# Mutating a minibinder against a Thermococcus Mrr domain protein

Target, a type IV restriction endonuclease Mrr domain-containing protein from Thermococcus (possibly a single domain of it): MEVLEIKVKSLLKEAEELCALHGFRAVREFRSKDGSRIDLVILKEDGKVLAVEFENSYKWIKQRILYNAVKAKRAGFNRLVIVYPFNNDPLSRSWVEEYVKDELGVELILVKPDGFLSTLKESLKVKDQ

Starting binder, 83 residues: DEEDEEDEEDIRFLARLLRELARAASSKGSPELQRKLRQARSIFRRFQANRESGGDDQDDIAEQLDRMFDPVYDLLLRRRRRQ

Predicted starting complex, target first:
């Protein structure tokens, strides 16, 4: 738990640096009009590009992911990255993935912490090779 | 203790989630959805009570609560008008 907290802050810094380098704006703890909060959002000019949530517990993960997708959709995002550190598949054979994709129109991207930055680069289409 | 803190965080999260779903259900005006949410909140209260009493049914009640979310989300997220 303590290690995950430190890792999240590091990942947020890396995301902010990547965004700044490529003309995106990263906003931590984004507050929607309905009072809900998203851990990190990425914006470009006046466009909403990506929402990101960090989930360090497998407990209730399906419900957390669904709620995160609802928040993202209501805030105007159609792509959501969930960063999780545990080994269990968060959406293994679950209705949540189908409902989020089919009913909310939100693309879910599930990634481990060490794959987060590369996932951002792909999602933002910023390859520096 | 660490496990107790995690359980308390889950309780707070579930309470928030159910409150948000109730808010969304109010704007939708669906008696079926509101009925399902009342059932889910009732199971949630049993979940809290079982935890506080140290009962052995925690996993069973959690599964009951988990099964309530599919019907609630289906009713909330679908805008079906077909018959």

The site was mostly helical. One stretch of the target presented Q63, R64, L66, Y67, V70 and R74, next to loop residues K59 and W60, and another presented W95, E98, Y99 and E103. The starting binder met this surface with helices 1 and 3. All structures and binding outcomes here were computed, and none was measured. Each round was compared with the parent, meaning the best design up to that point.

## Round 1: F13M

The binder with F13M was predicted to outbind the parent. In helix 1, F13 had packed against target Q63 and R64, and methionine kept both while also reaching Y67. The pose shifted, bringing binder L14 onto target Q63, R16 onto Y67 and L17 onto L66. Binder D10 stopped packing on target K59, and D70 on W95. A flexible hydrophobic chain probably let the helix settle better than a rigid ring had. F13M was carried forward.

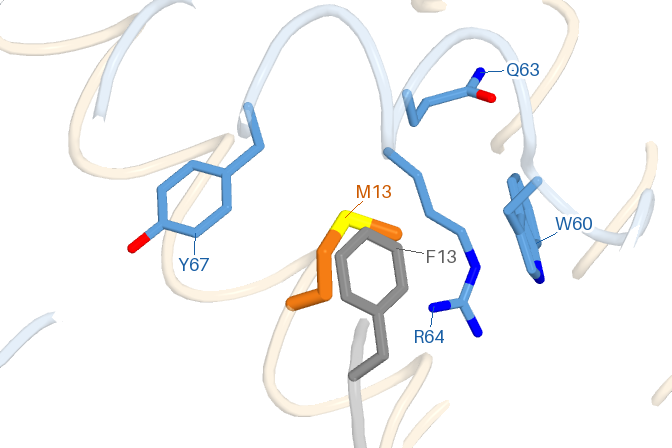
F13M beside target W60, Q63, R64 and Y67, with the old side chain gray, the new one orange and target residues blue. These views use one predicted model apiece and draw its polar contacts as dashes; the text counts only contacts that most of the models share.

## Round 2: M13S

When introduced into this binder, M13S severely impaired predicted binding. No reliable pose emerged. Serine is short and polar, so it presumably could not cover the surface that methionine had spanned across target Q63, R64 and Y67.

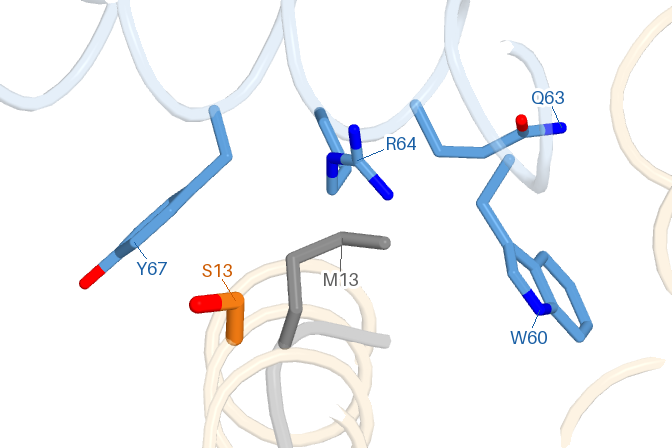
M13S with target W60, Q63, R64 and Y67.

## Round 3: M13Y/D66L/Y73M

With M13Y/D66L/Y73M, the modelled complex was much weaker. Besides replacing the methionine, this altered helix 3, where binder D66 had packed on target W60 and hydrogen-bonded to Q63, and binder Y73 had rested on target L66 and W95. Leucine cannot make that hydrogen bond, but with simultaneous changes and no dependable pose, this round could not single out a cause.

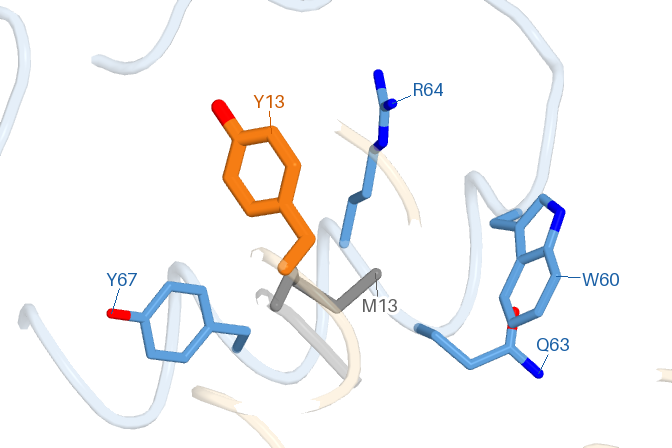
The M13Y mutation near target W60, Q63, R64 and Y67.

## Round 4: L14F/F69Y/D70E

The L14F/F69Y/D70E binder fell far below the parent in predicted binding. Binder L14 had packed on target W60 and Q63, F69 had also leaned on Q63, and D70 had only grazed W95. Every replacement was larger, so crowding was plausible, although the variant could not be placed with enough certainty to check.

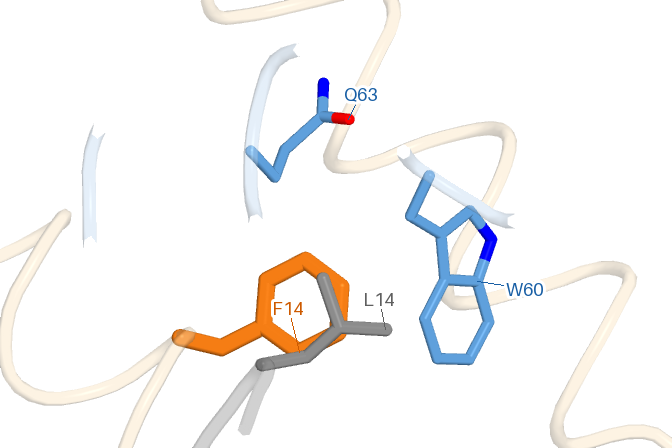
L14F next to target W60 and Q63.

## Round 5: F69M/Y73W/L76Q

Introducing F69M/Y73W/L76Q impaired predicted binding. The pose moved, and binder M69 still packed on target Q63 as phenylalanine had. However, binder W73 lost the tyrosine's hold on target L66 and W95, and Q76 lost the leucine's contact with Y99. Weaker hydrophobic packing along helix 3 was a likely explanation, though the mutations were not separated.

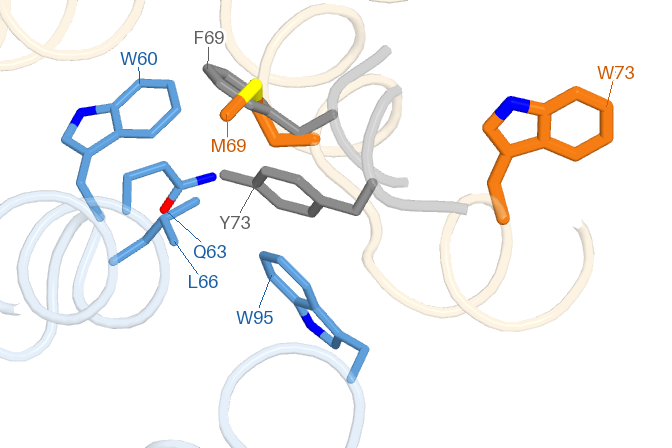
F69M and Y73W with target W60, Q63, L66 and W95.

## Round 6: D10V

When D10V was introduced, the predicted complex was weaker. Valine kept the aspartate's packing on target W60 but could not form its salt bridge with R64. The bridge from binder D7 to target K59 also disappeared, as did the packing of binder L77 on target E98. This suggested that helix 1 benefited from a negative charge facing R64.

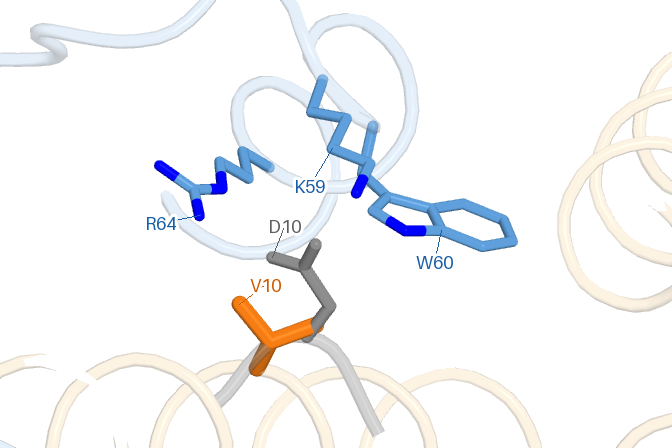
D10V among target K59, W60 and R64.

## Round 7: D7G

The binder with D7G roughly matched the parent in predicted binding. Binder D7 had formed a salt bridge with target K59, whereas glycine made no lasting contact. Exposed ion pairs often contribute little because water solvates both partners well, which may have applied here. The parent kept D7.

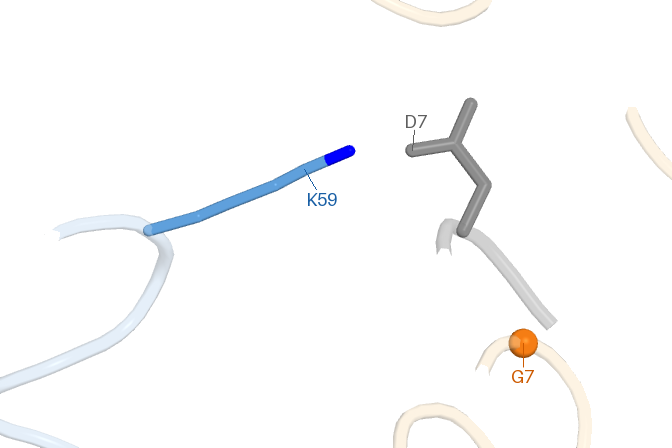
D7G opposite target K59.

## Round 8: D66F/D70E/Y73H

Together, D66F/D70E/Y73H sharply reduced predicted binding. No trustworthy pose was found. Phenylalanine could not reproduce binder D66's hydrogen bond to target Q63, histidine offered a smaller, more polar ring to target L66 and W95, and glutamate lengthened the acid near W95. Any of these could have contributed.

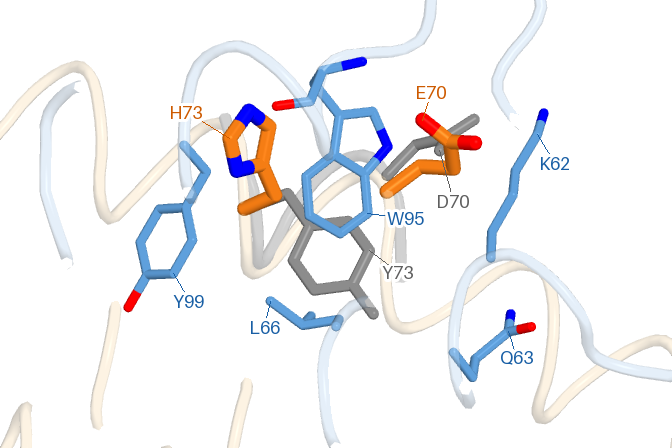
Y73H and D70E with target K62, Q63, L66, W95 and Y99.

## Round 9: D70L

With D70L, the complex was computed to be weaker. Binder D70 had made only glancing contact with target W95, and leucine actually packed against it, so the contacts did not explain the loss. Adding a hydrophobic contact was not enough to improve the design.

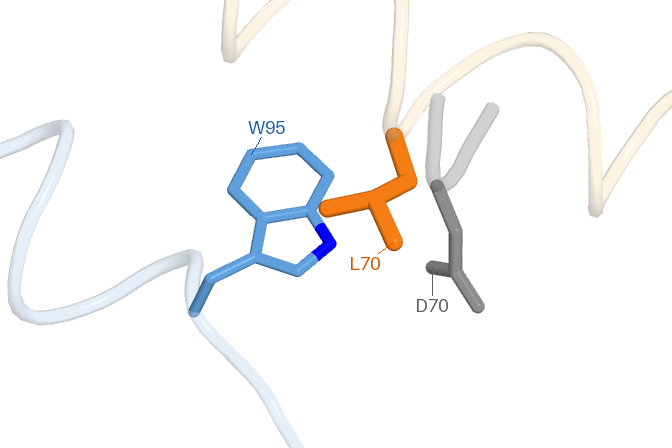
D70L beside target W95.

## Round 10: M13Y

The binder with M13Y alone was predicted to underperform the parent badly. It had no convincing pose in which to compare tyrosine with methionine's packing on target Q63, R64 and Y67. This mutation could therefore have accounted for round 3 by itself, leaving D66L and Y73M unjudged. Since phenylalanine had given a pose here, the ring plus its hydroxyl may have been too long or too polar for the space.

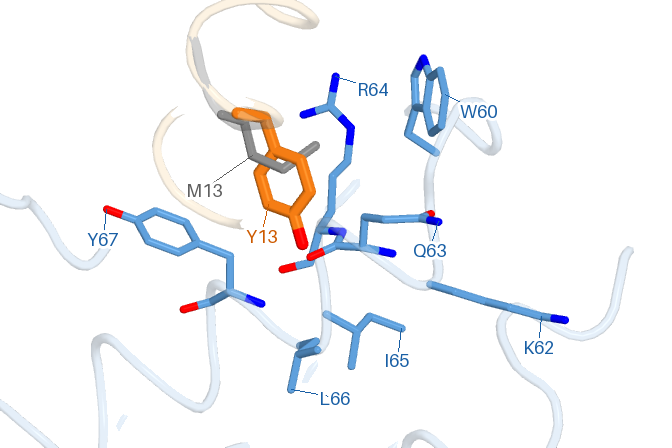
M13Y laid onto the parent's pose, near target W60, Q63, R64, L66 and Y67.

## Round 11: D70M

When introduced into this binder, D70M greatly impaired modelled binding. The variant could not be positioned reliably. Both hydrophobic replacements had now lost to aspartate, hinting that a short polar group suited this spot, although the parent's faint contact with target W95 could not explain so large a drop.

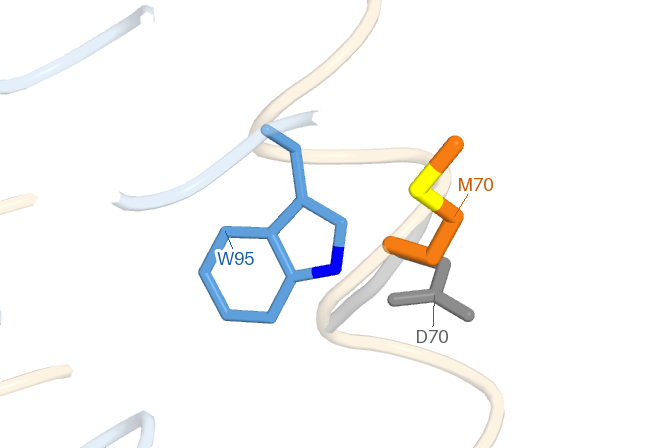
D70M laid onto the parent's pose beside target W95.

## Round 12: Y73F

When Y73F was introduced, the predicted complex was tighter. Phenylalanine kept the tyrosine's packing on target L66 and W95 and added Y99. Binder F69 also reached W95 and R81 formed a salt bridge with target E98, while binder L77 left W95. Removing the hydroxyl probably let the ring sit more comfortably in this hydrophobic patch. Y73F joined F13M in the parent.

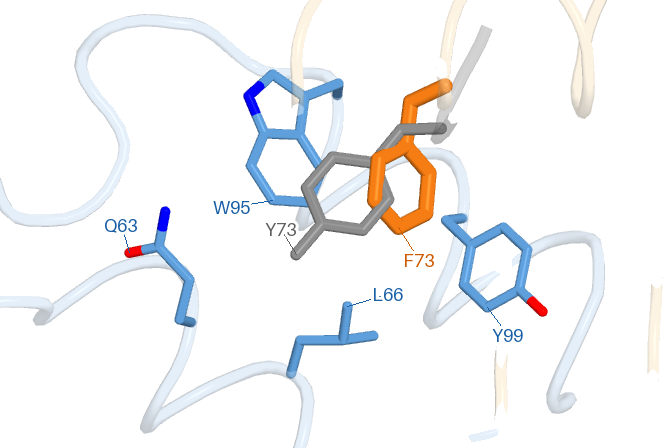
Y73F with target Q63, L66, W95 and Y99.

## Round 13: A62L/D66E/D70E

The A62L/D66E/D70E binder was predicted to bind far less well than the parent. Binder positions 62 and 66 still packed on target W60, but E66 lost the hydrogen bond to Q63. Binder D70 hydrogen-bonded to target W95 in this parent, and E70 made no stable contact. The F69 packing on W95 and the R81 bridge to E98 also went, and gains from binder D10 to target K59 and L77 to W95 did not compensate.

Because the acids kept their charge, side-chain length may have mattered for those hydrogen bonds. Added bulk from A62L could also have been responsible.

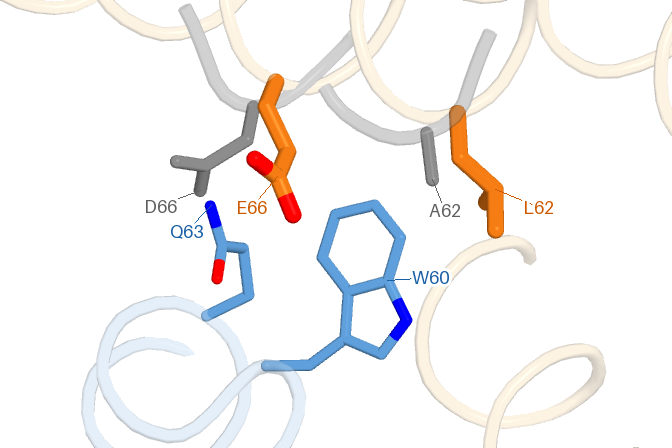
D66E and A62L near target W60 and Q63.

## Round 14: L76F

Introducing L76F improved predicted binding. In helix 3 of this parent, leucine had only brushed target Y99, whereas phenylalanine packed against it. The larger, flat ring likely closed the gap and covered more of the tyrosine. L76F was kept.

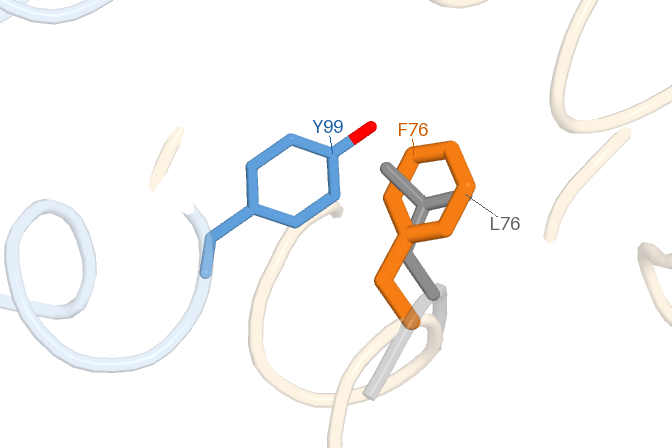
L76F beside target Y99.

## Round 15: R16T

With R16T, the modelled complex was weaker. Threonine still packed on target Y67, as arginine had. Elsewhere, binder E20 lost its packing on target V70 and binder D66 gained contact with W60. Arginine's long chain and flat charged tip may cover an aromatic ring better, and threonine is less favorable in a helix, but the contacts did not settle the cause.

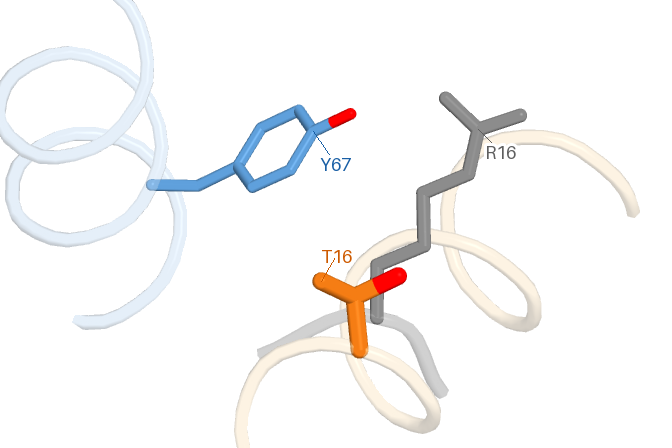
R16T next to target Y67.

## Round 16: R81K

The binder with R81K was predicted to be about level with the parent. Arginine's salt bridge with target E98 disappeared, and lysine found no consistent partner. As with binder D7, an ion pair at the edge of the interface seemed dispensable. R81 stayed.

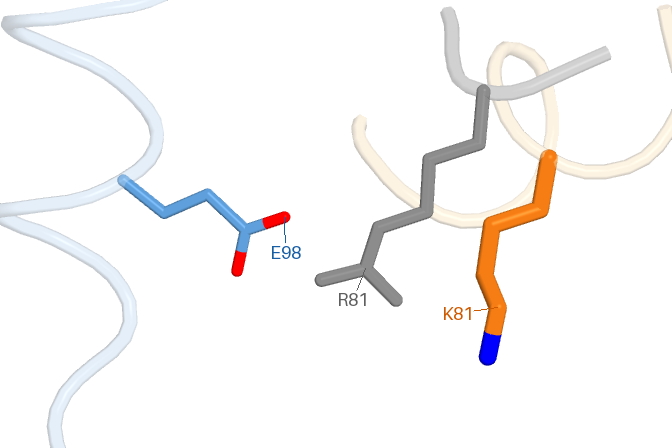
R81K opposite target E98.

## Round 17: D10L

When introduced into this binder, D10L heavily impaired predicted binding. No credible pose remained. Like valine, leucine removed the charge that paired with target R64, and its greater size beside W60 may have added to the cost. Both results suggested that this salt bridge mattered more than the peripheral ones.

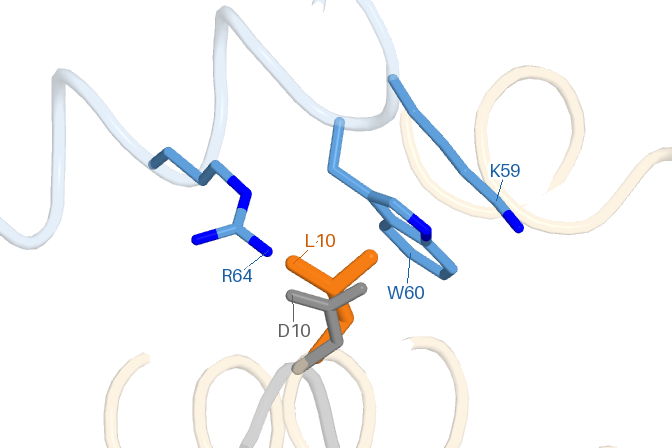
D10L among target K59, W60 and R64.

## Round 18: E20H/F47Y/A62G

When E20H/F47Y/A62G was introduced, the complex was predicted to be tighter. Binder H20 kept the glutamate's packing on target V70 but exchanged a salt bridge with R74 for a hydrogen bond to Y99. In helix 2, binder Y47 kept the phenylalanine's packing on target W60 and added a hydrogen bond to it. Binder G62 scarcely reached W60, where alanine had packed. Binder L21 also gained packing on target Y99, and D66 on W60.

The new hydrogen bonds were plausible contributors, and glycine may have made room around W60, but no mutation could be credited alone. All three were carried forward.

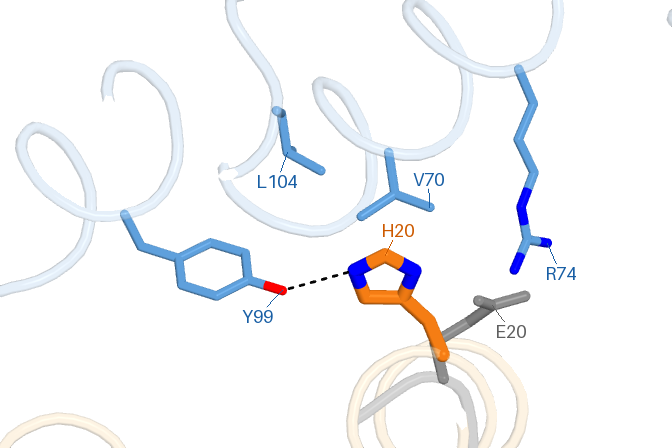
E20H with target V70, R74, Y99 and L104.

## The resulting design

The best design overall carried F13M/E20H/F47Y/A62G/Y73F/L76F. It was predicted to bind far better than the starting binder, with a confidently modelled interface.

Final sequence: DEEDEEDEEDIRMLARLLRHLARAASSKGSPELQRKLRQARSIFRRYQANRESGGDDQDDIGEQLDRMFDPVFDLFLRRRRRQ

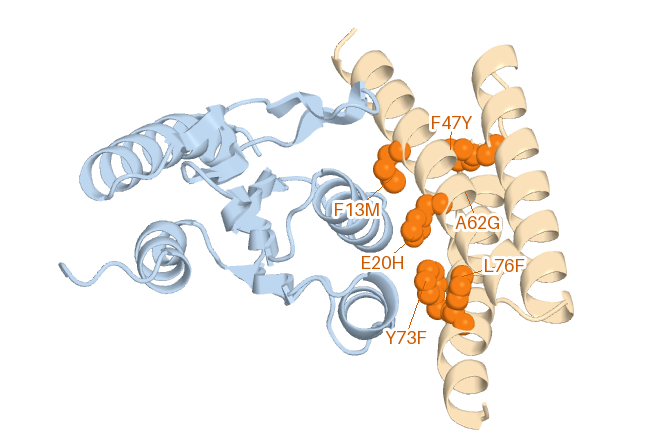
The final complex, with the target pale blue, the binder pale orange and side chains that differ from the start as orange spheres.

## What this target wants from a binder

The predictions favored close hydrophobic packing on two patches. Against target Q63, R64 and Y67, binder position 13 did best with flexible methionine, flanked by L14, L17 and the long side chain of R16. Against target L66, W95 and Y99, phenylalanine was preferred at binder position 73, with another at 76 covering Y99 and F69 bridging Q63 and W95.

Around that packing, the predictions favored well-placed polar groups. Binder D10 facing target R64 had the clearest support, and D70 near W95 beat both hydrophobic alternatives. Binder D66, bonded to target Q63, looked worth keeping, though it was never changed alone. H20 toward target Y99, with Y47 and G62 beside target W60, was supported only as a set. The outer salt bridges from binder D7 and R81 could each be lost at little predicted cost.

The predictions argued against serine or tyrosine at binder position 13, hydrophobic replacements at 10 or 70, and threonine at 16. Longer acids at 66 and 70, and tryptophan, histidine or methionine at 73, appeared only in losing combinations, so the case against them was less certain.